The starting design was an antibody Fv set against a winged helix-turn-helix domain-containing protein from Planctomycetota.

Target, possibly one domain of that protein: MAAGTETTETTTTLLQQIGEAAGNVWQVLQDEGPTSLSKLVKQVDFPRDVVVAAMGWLAREDKLQVDETSRGRLISLREEQF

Starting design: VH: EVQLQESGPSLVKPSQTLSLTCSVTGDSIDDLSYSWIRKFPGNKLEYMGYINPGGNARYHPSLKSRISITRDTSKNQHYLQLSSVTTEDTATYYCANYSQTYWGEGTLVTVSA VL: DIVLTQSPATLSVTPGDSVSLSCRASQSVSNNLHWYQQKSHESPRLLIKYANQLLSGIPSRFSGSGSGTDFTLSINSVETEDFGMYFCQQRDKFPYTFGGGTKLEIK

Predicted starting complex, target first:
């Protein structure tokens, strides 16, 4: 039997981090509207590669719009219900 | 902390162009979208439009022929121009961030002969 | 354009009363309905976003409910600083539109 009561925190897997980041990315875009990629990465408190993977998750679900402009890449939510 | 401040003339004659400036501190206008909103006498609010980080704007359809929202990123400022004004354009004009969590103090613009 | 109808136009109450303000949309706006307070000579202040999410710094006596077309802002035990104008706004379909407002005033 265990000698003590030690709480073991559940380690978040990379896939769980991507899923959580996808929710955060979605929320930022809903709140802020069209957002530069660099700002989105800063506001979603995960490593850049996790944030970009989360964008891939949302893109797979057809929830993102990416506009290429002369000033850079803008990320937004599609207008239909996600 | 993000702060917004409107500036410009308080009196404009009919048929002229209303021009206002929104100065932003505490964030870069290169990264987020910003809005112009006005409040008419009688407590009616109208969302006029927004400008995105790429410098492209979206306008209320009823204003589309006479409104322009632009920016100067080096000054961290947005601009509102409304041409061919009438007395019906008399209102308090606000700038705000897109989520409308930060608002300027507003500036009353009176259109009168 | 989506029309938001707020009722009543004026609510006269005594501090300590609890009140509910109504906002009805001409078509569904899902949960994309937001509530603002505006006091005399001040800018609008966002109170509640997405129907029921209270903004940080807003007193817990404020709450929101509803979805689709019928929305309610509730104030439990009105305080003297709560008097002023209240507006709903839909941000579901551009152009985003505001209701005509409810004036909360002292009886």

All structures and binding outcomes here were computed, not measured. Numbering ran sequentially along each chain, without an antibody scheme.

Heavy-chain S33, Y50, N52, P53 and Y98 gathered around the target's G33–S36 loop, and heavy-chain D31 hydrogen-bonded to target S36. Light-chain Y50 lay against target helix residues Q30 and D31. Salt bridges joined heavy-chain D27 to target K39, heavy-chain R58 to target E79, and light-chain K49 to target D31.

Design 1 was heavy-chain Y98H, replacing a CDR-H3 ring that rested on target E32 and G33. Scored the variant; predicted verdict, strongly detrimental. No reliable pose emerged, so a need for the larger ring was only an inference.

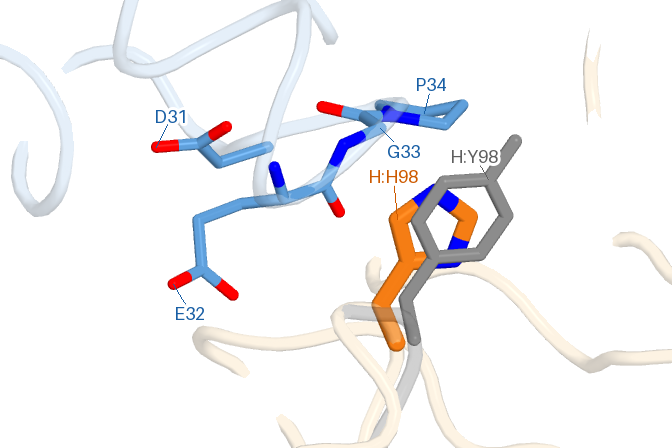
Heavy-chain Y98H overlaid on the earlier pose near target D31–P34, with the old side chain gray, the new orange and target residues blue. The close-ups each come from a single predicted structure, whose polar contacts are dashed; the discussion ignores those that don't recur across predictions.

Design 2, light-chain Y50L, changed the CDR-L2 tyrosine that touched target Q30 and hydrogen-bonded to target D31. It left the Fv an about equally good predicted binder and was not kept. Leucine retained only the Q30 contact, suggesting the hydrogen bond was dispensable here.

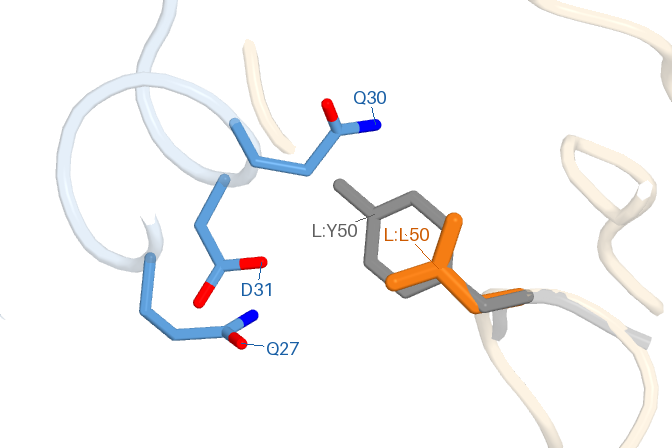
Light-chain Y50L beside target Q27, Q30 and D31.

Design 3 paired heavy-chain D30T in CDR-H1 with light-chain D92N in CDR-L3. The former aspartate grazed target S36; the latter had no lasting contact. On a quick pass, the pair seemed to help predicted binding and became the running best. Threonine met target R71, while asparagine stayed unengaged. The added packing may have helped, though neither substitution was isolated.

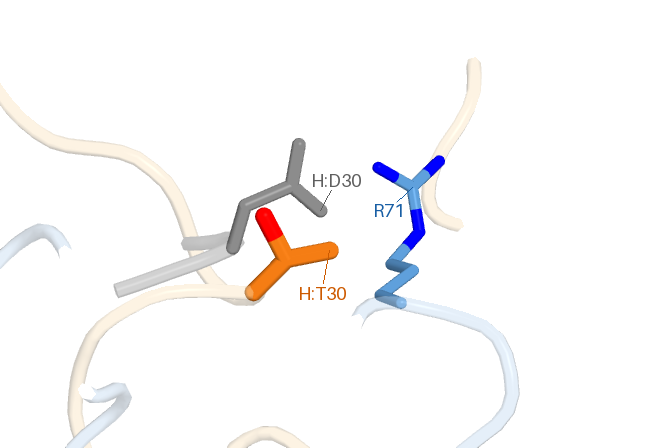
Heavy-chain D30T beside target R71.

Design 4 combined heavy-chain T30Q and Y98Q, where threonine had touched target R71 and tyrosine target E32 and G33. Relative to the running best, the pair seemed to strongly disfavor modelled complex formation. The Fv could not be placed confidently. Losing the ring was a plausible cause, given design 1.

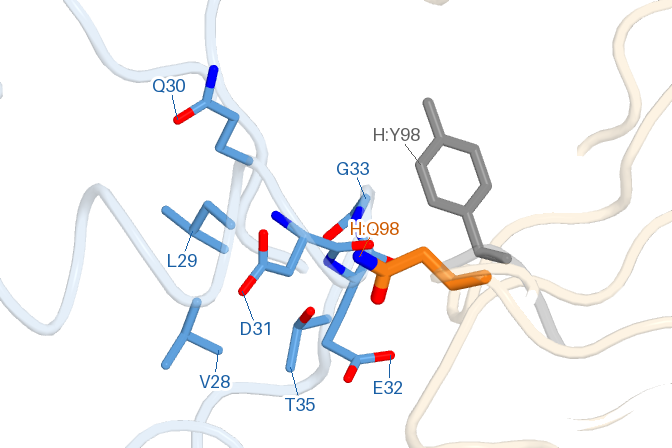
Heavy-chain Y98Q overlaid on the earlier pose near target Q30–G33.

Design 5 carried heavy-chain S99P and light-chain Y50F. The CDR-H3 serine had brushed target D31 and E32; the tyrosine had hydrogen-bonded to target Q30 and D31. Scored the variant; predicted verdict, severely detrimental, with no dependable pose. Since leucine had been tolerated at light-chain 50, proline's constraint on the backbone seemed a likelier cause than the missing hydroxyl.

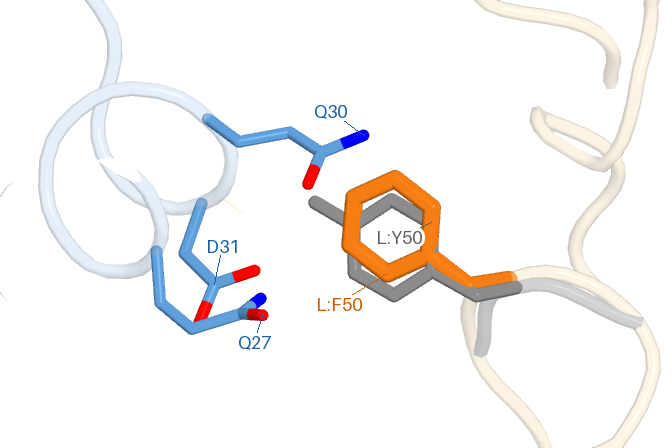
Light-chain Y50F overlaid on the earlier pose near target Q27, Q30 and D31.

Design 6 introduced heavy-chain L32P, Y50W and Y98R. On the target, the leucine had contacted E32, T35 and K39, the first tyrosine P34, and the second E32 and G33. These substitutions left a far weaker predicted binder. Its placement was uncertain, and with every heavy-chain CDR altered, no single cause stood out.

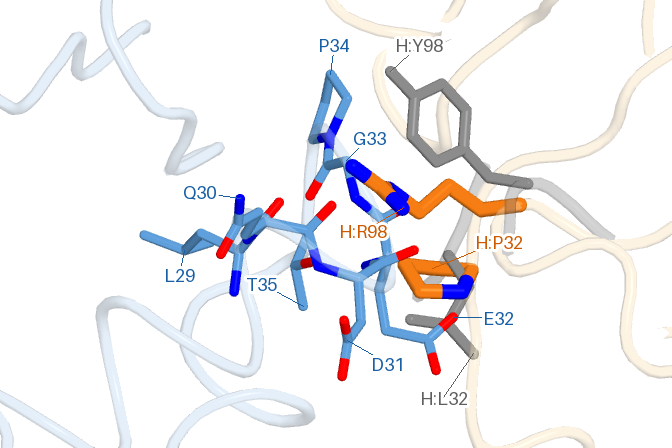
Heavy-chain Y98R and L32P overlaid on the earlier pose near target L29–T35.

Design 7 made heavy-chain D31A, S33V and N52F. Aspartate had hydrogen-bonded to target S36 and serine to the target P34 backbone, while asparagine lay against target P34 and L74. A quick pass suggested the set badly hurt predicted binding. No trustworthy pose remained, possibly because the nonpolar replacements could not supply those side-chain hydrogen bonds.

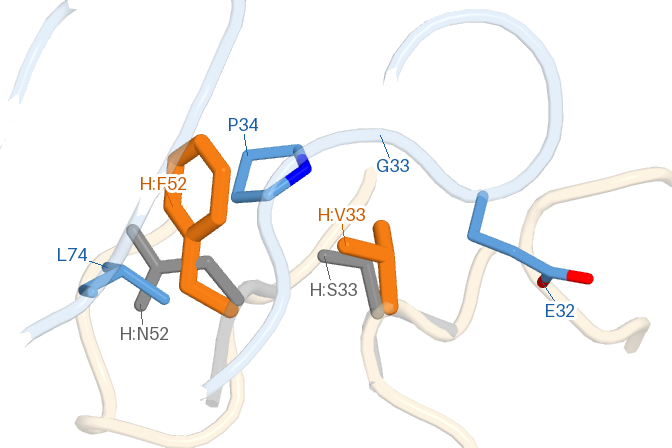
Heavy-chain N52F and S33V overlaid on the earlier pose near target E32–P34 and L74.

Design 8 was heavy-chain N52D, at the CDR-H2 position touching target P34 and L74. Relative to the running best, it seemed to strongly favor modelled complex formation, and it was carried forward. Aspartate touched the same residues, so contacts did not explain the gain. With shape nearly unchanged, the negative charge may have mattered.

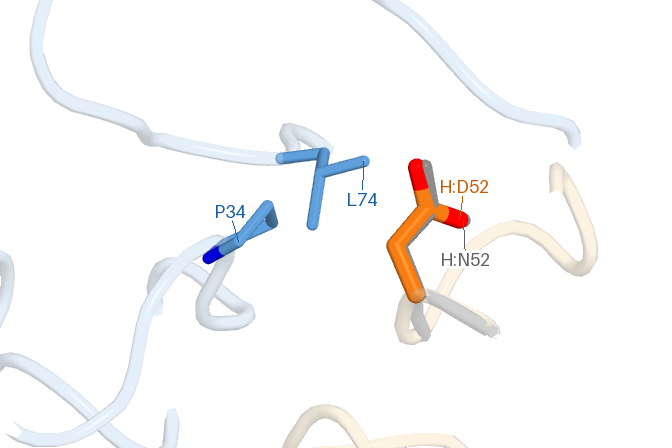
Heavy-chain N52D beside target P34 and L74.

Design 9 combined heavy-chain Y34F, D52N and N56R. Only the aspartate had steadily contacted the target, at P34 and L74. Scored the variant; predicted verdict, strongly detrimental. Contacts at these positions were unchanged, though heavy-chain L32 lost target T35. Undoing design 8 probably accounted for much of the drop.

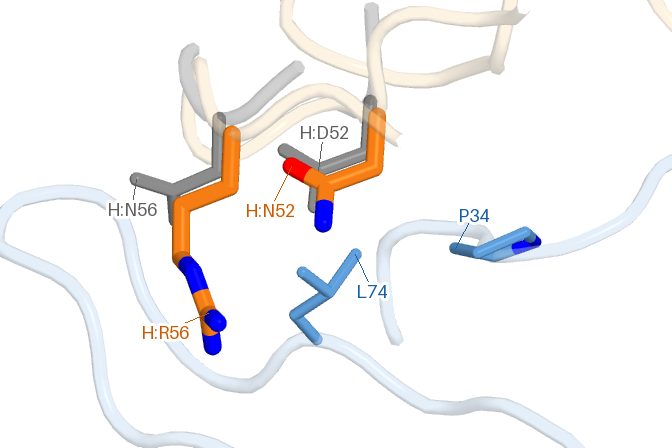
Heavy-chain D52N and N56R with target P34 and L74.

Design 10, light-chain S30G, changed a CDR-L1 serine with no persistent target contact. It left predicted binding about as good as before and was not retained. Glycine found no partner either, consistent with a position outside the interface.

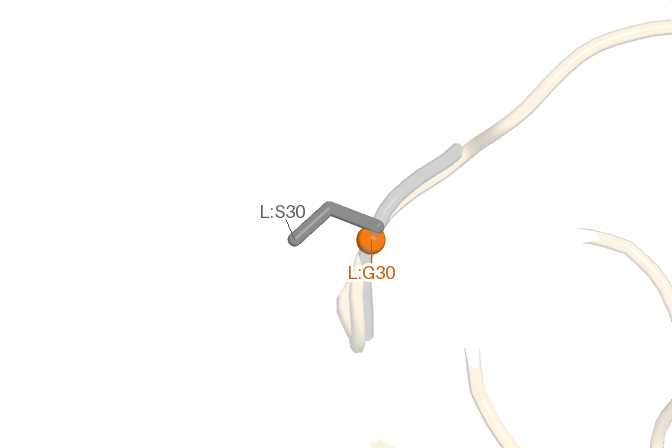
Light-chain S30G, with no target residue near enough to draw.

Design 11 joined heavy-chain D31Q and L32A with light-chain Y50K. On the target, aspartate had engaged S36 and K39, leucine E32, T35 and K39, and tyrosine Q30 and D31. On a quick pass, the set seemed to hurt predicted binding. Lysine formed a salt bridge with target D31, and other light-chain contacts appeared. However, glutamine traded the target S36 bonds for a backbone hydrogen bond with target K39, which alanine only grazed. Heavy-chain D27 lost its salt bridge and heavy-chain S33 its hydrogen bond. The light-chain gains apparently could not offset a loosened CDR-H1.

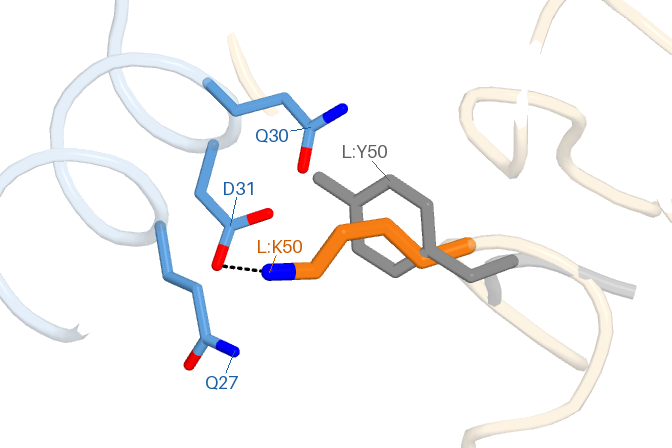
Light-chain Y50K beside target Q27, Q30 and D31.

Design 12 paired heavy-chain S99G with light-chain N32H. Serine had skimmed target D31 and E32, and asparagine target Q30. Relative to the running best, the pair seemed to disfavor modelled complex formation. Both replacements stayed marginal, and light-chain Y50 lost its hydrogen bond to target D31. Design 2 had tolerated that loss, so a more flexible CDR-H3 was another possible cause.

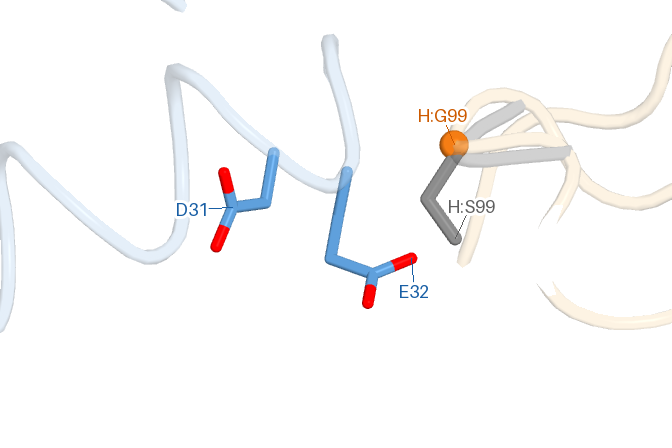
Heavy-chain S99G beside target D31 and E32.

Design 13 carried heavy-chain Y34F with light-chain N32P and R91K. Tyrosine had lacked a stable target contact, asparagine had brushed target Q30, and arginine target Q30 and D31. Scored the variant; predicted verdict, beneficial, making it the running best. Proline still grazed target Q30, the other two made no steady contact, and heavy-chain L32 lost target T35. These contacts left the improvement unexplained.

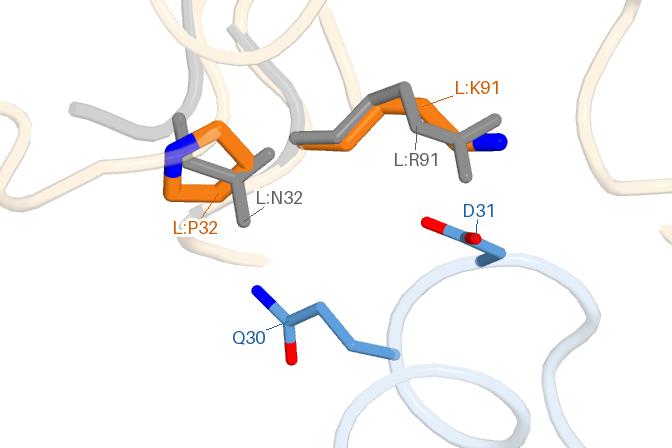
Light-chain N32P and R91K with target Q30 and D31.

Design 14 combined heavy-chain G54V and Y98I with light-chain Y50N. Glycine had just reached target T69 and L74, the heavy-chain tyrosine had covered target D31–G33, and the light-chain tyrosine had engaged target Q30 and D31. The set left a much weaker predicted binder, without a credible pose. Removing both rings may have stripped support from the end of the target helix.

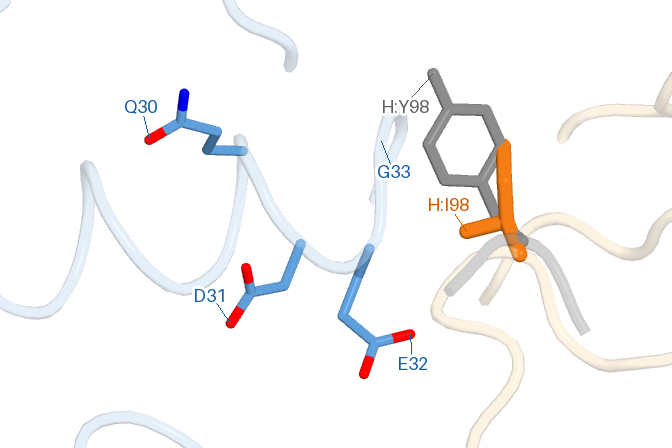
Heavy-chain Y98I with target Q30–G33.

Design 15 made heavy-chain Y98F and light-chain Y50L, at the same tyrosines along target Q30–G33. A quick pass suggested the pair sharply hurt predicted binding. Phenylalanine kept target E32 and G33 and leucine kept target Q30, but both lost target D31, which heavy-chain S99 picked up. Design 2 pointed to the heavy-chain hydroxyl as the costlier loss, although the background had since changed and the substitutions could have acted together.

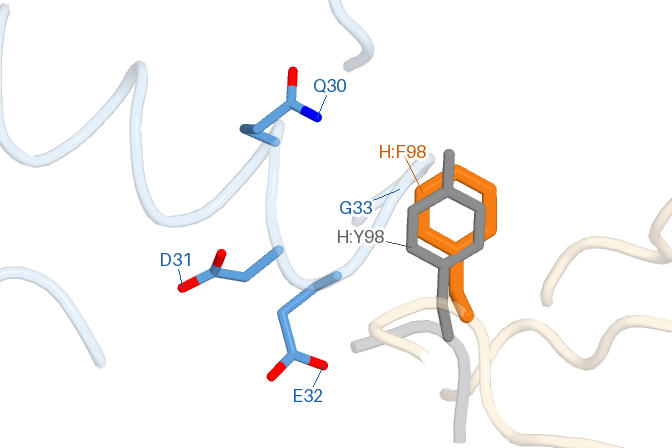
Heavy-chain Y98F beside target Q30–G33.

Design 16 introduced heavy-chain D31N, L32A and P53V. On the target, aspartate had held S36 and K39, leucine E32 and K39, and proline P34, T35 and L74. Relative to the running best, the set seemed to heavily disfavor modelled complex formation. Asparagine made a backbone hydrogen bond with target K39, alanine scarcely reached it, and valine kept only target L74. Heavy-chain D27, T30 and S33 lost their contacts, while the light chain gained target Q27 and E79. As in design 11, the Fv appeared to have shifted away from the target loop.

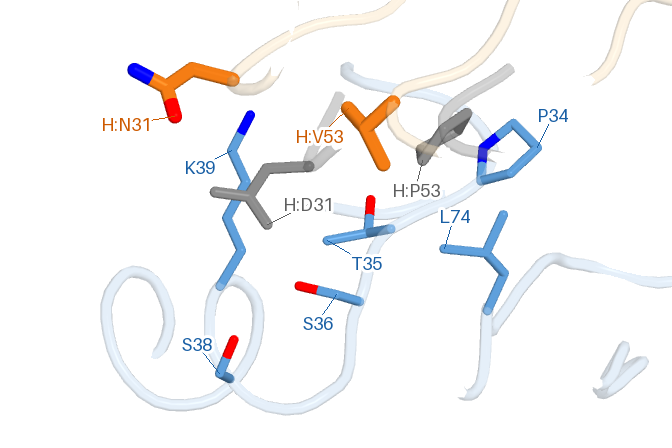
Heavy-chain P53V and D31N with target P34–S36, K39 and L74.

The best overall was design 13, predicted to bind far better than the start. It carried heavy-chain D30T, Y34F and N52D and light-chain N32P, R91K and D92N.

Final design: VH: EVQLQESGPSLVKPSQTLSLTCSVTGDSITDLSFSWIRKFPGNKLEYMGYIDPGGNARYHPSLKSRISITRDTSKNQHYLQLSSVTTEDTATYYCANYSQTYWGEGTLVTVSA VL: DIVLTQSPATLSVTPGDSVSLSCRASQSVSNPLHWYQQKSHESPRLLIKYANQLLSGIPSRFSGSGSGTDFTLSINSVETEDFGMYFCQQKNKFPYTFGGGTKLEIK

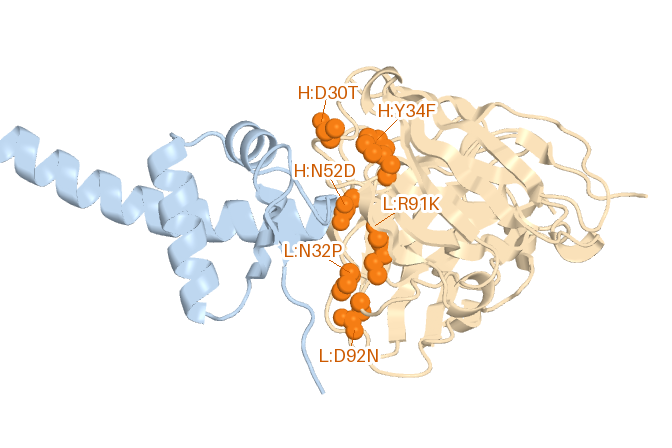
The final complex, with the target pale blue, the binder pale orange and side chains differing from the start as orange spheres.

Against this target, the predictions favored a heavy-chain grip on the G33–S36 loop. The clearest preferences, both isolated by single substitutions, were tyrosine at heavy-chain 98 and aspartate at heavy-chain 52. Combined substitutions suggested keeping heavy-chain D31 and S33 for hydrogen bonds, and heavy-chain T30, L32 and P53 for packing. The salt bridges from heavy-chain D27 and R58 and light-chain K49 persisted in the best design but were never tested directly. Light-chain 50 tolerated leucine alone, though the best design kept tyrosine. The predictions disfavored every design that replaced heavy-chain Y98 or S99 or disturbed heavy-chain D31 or L32, even when new light-chain contacts appeared.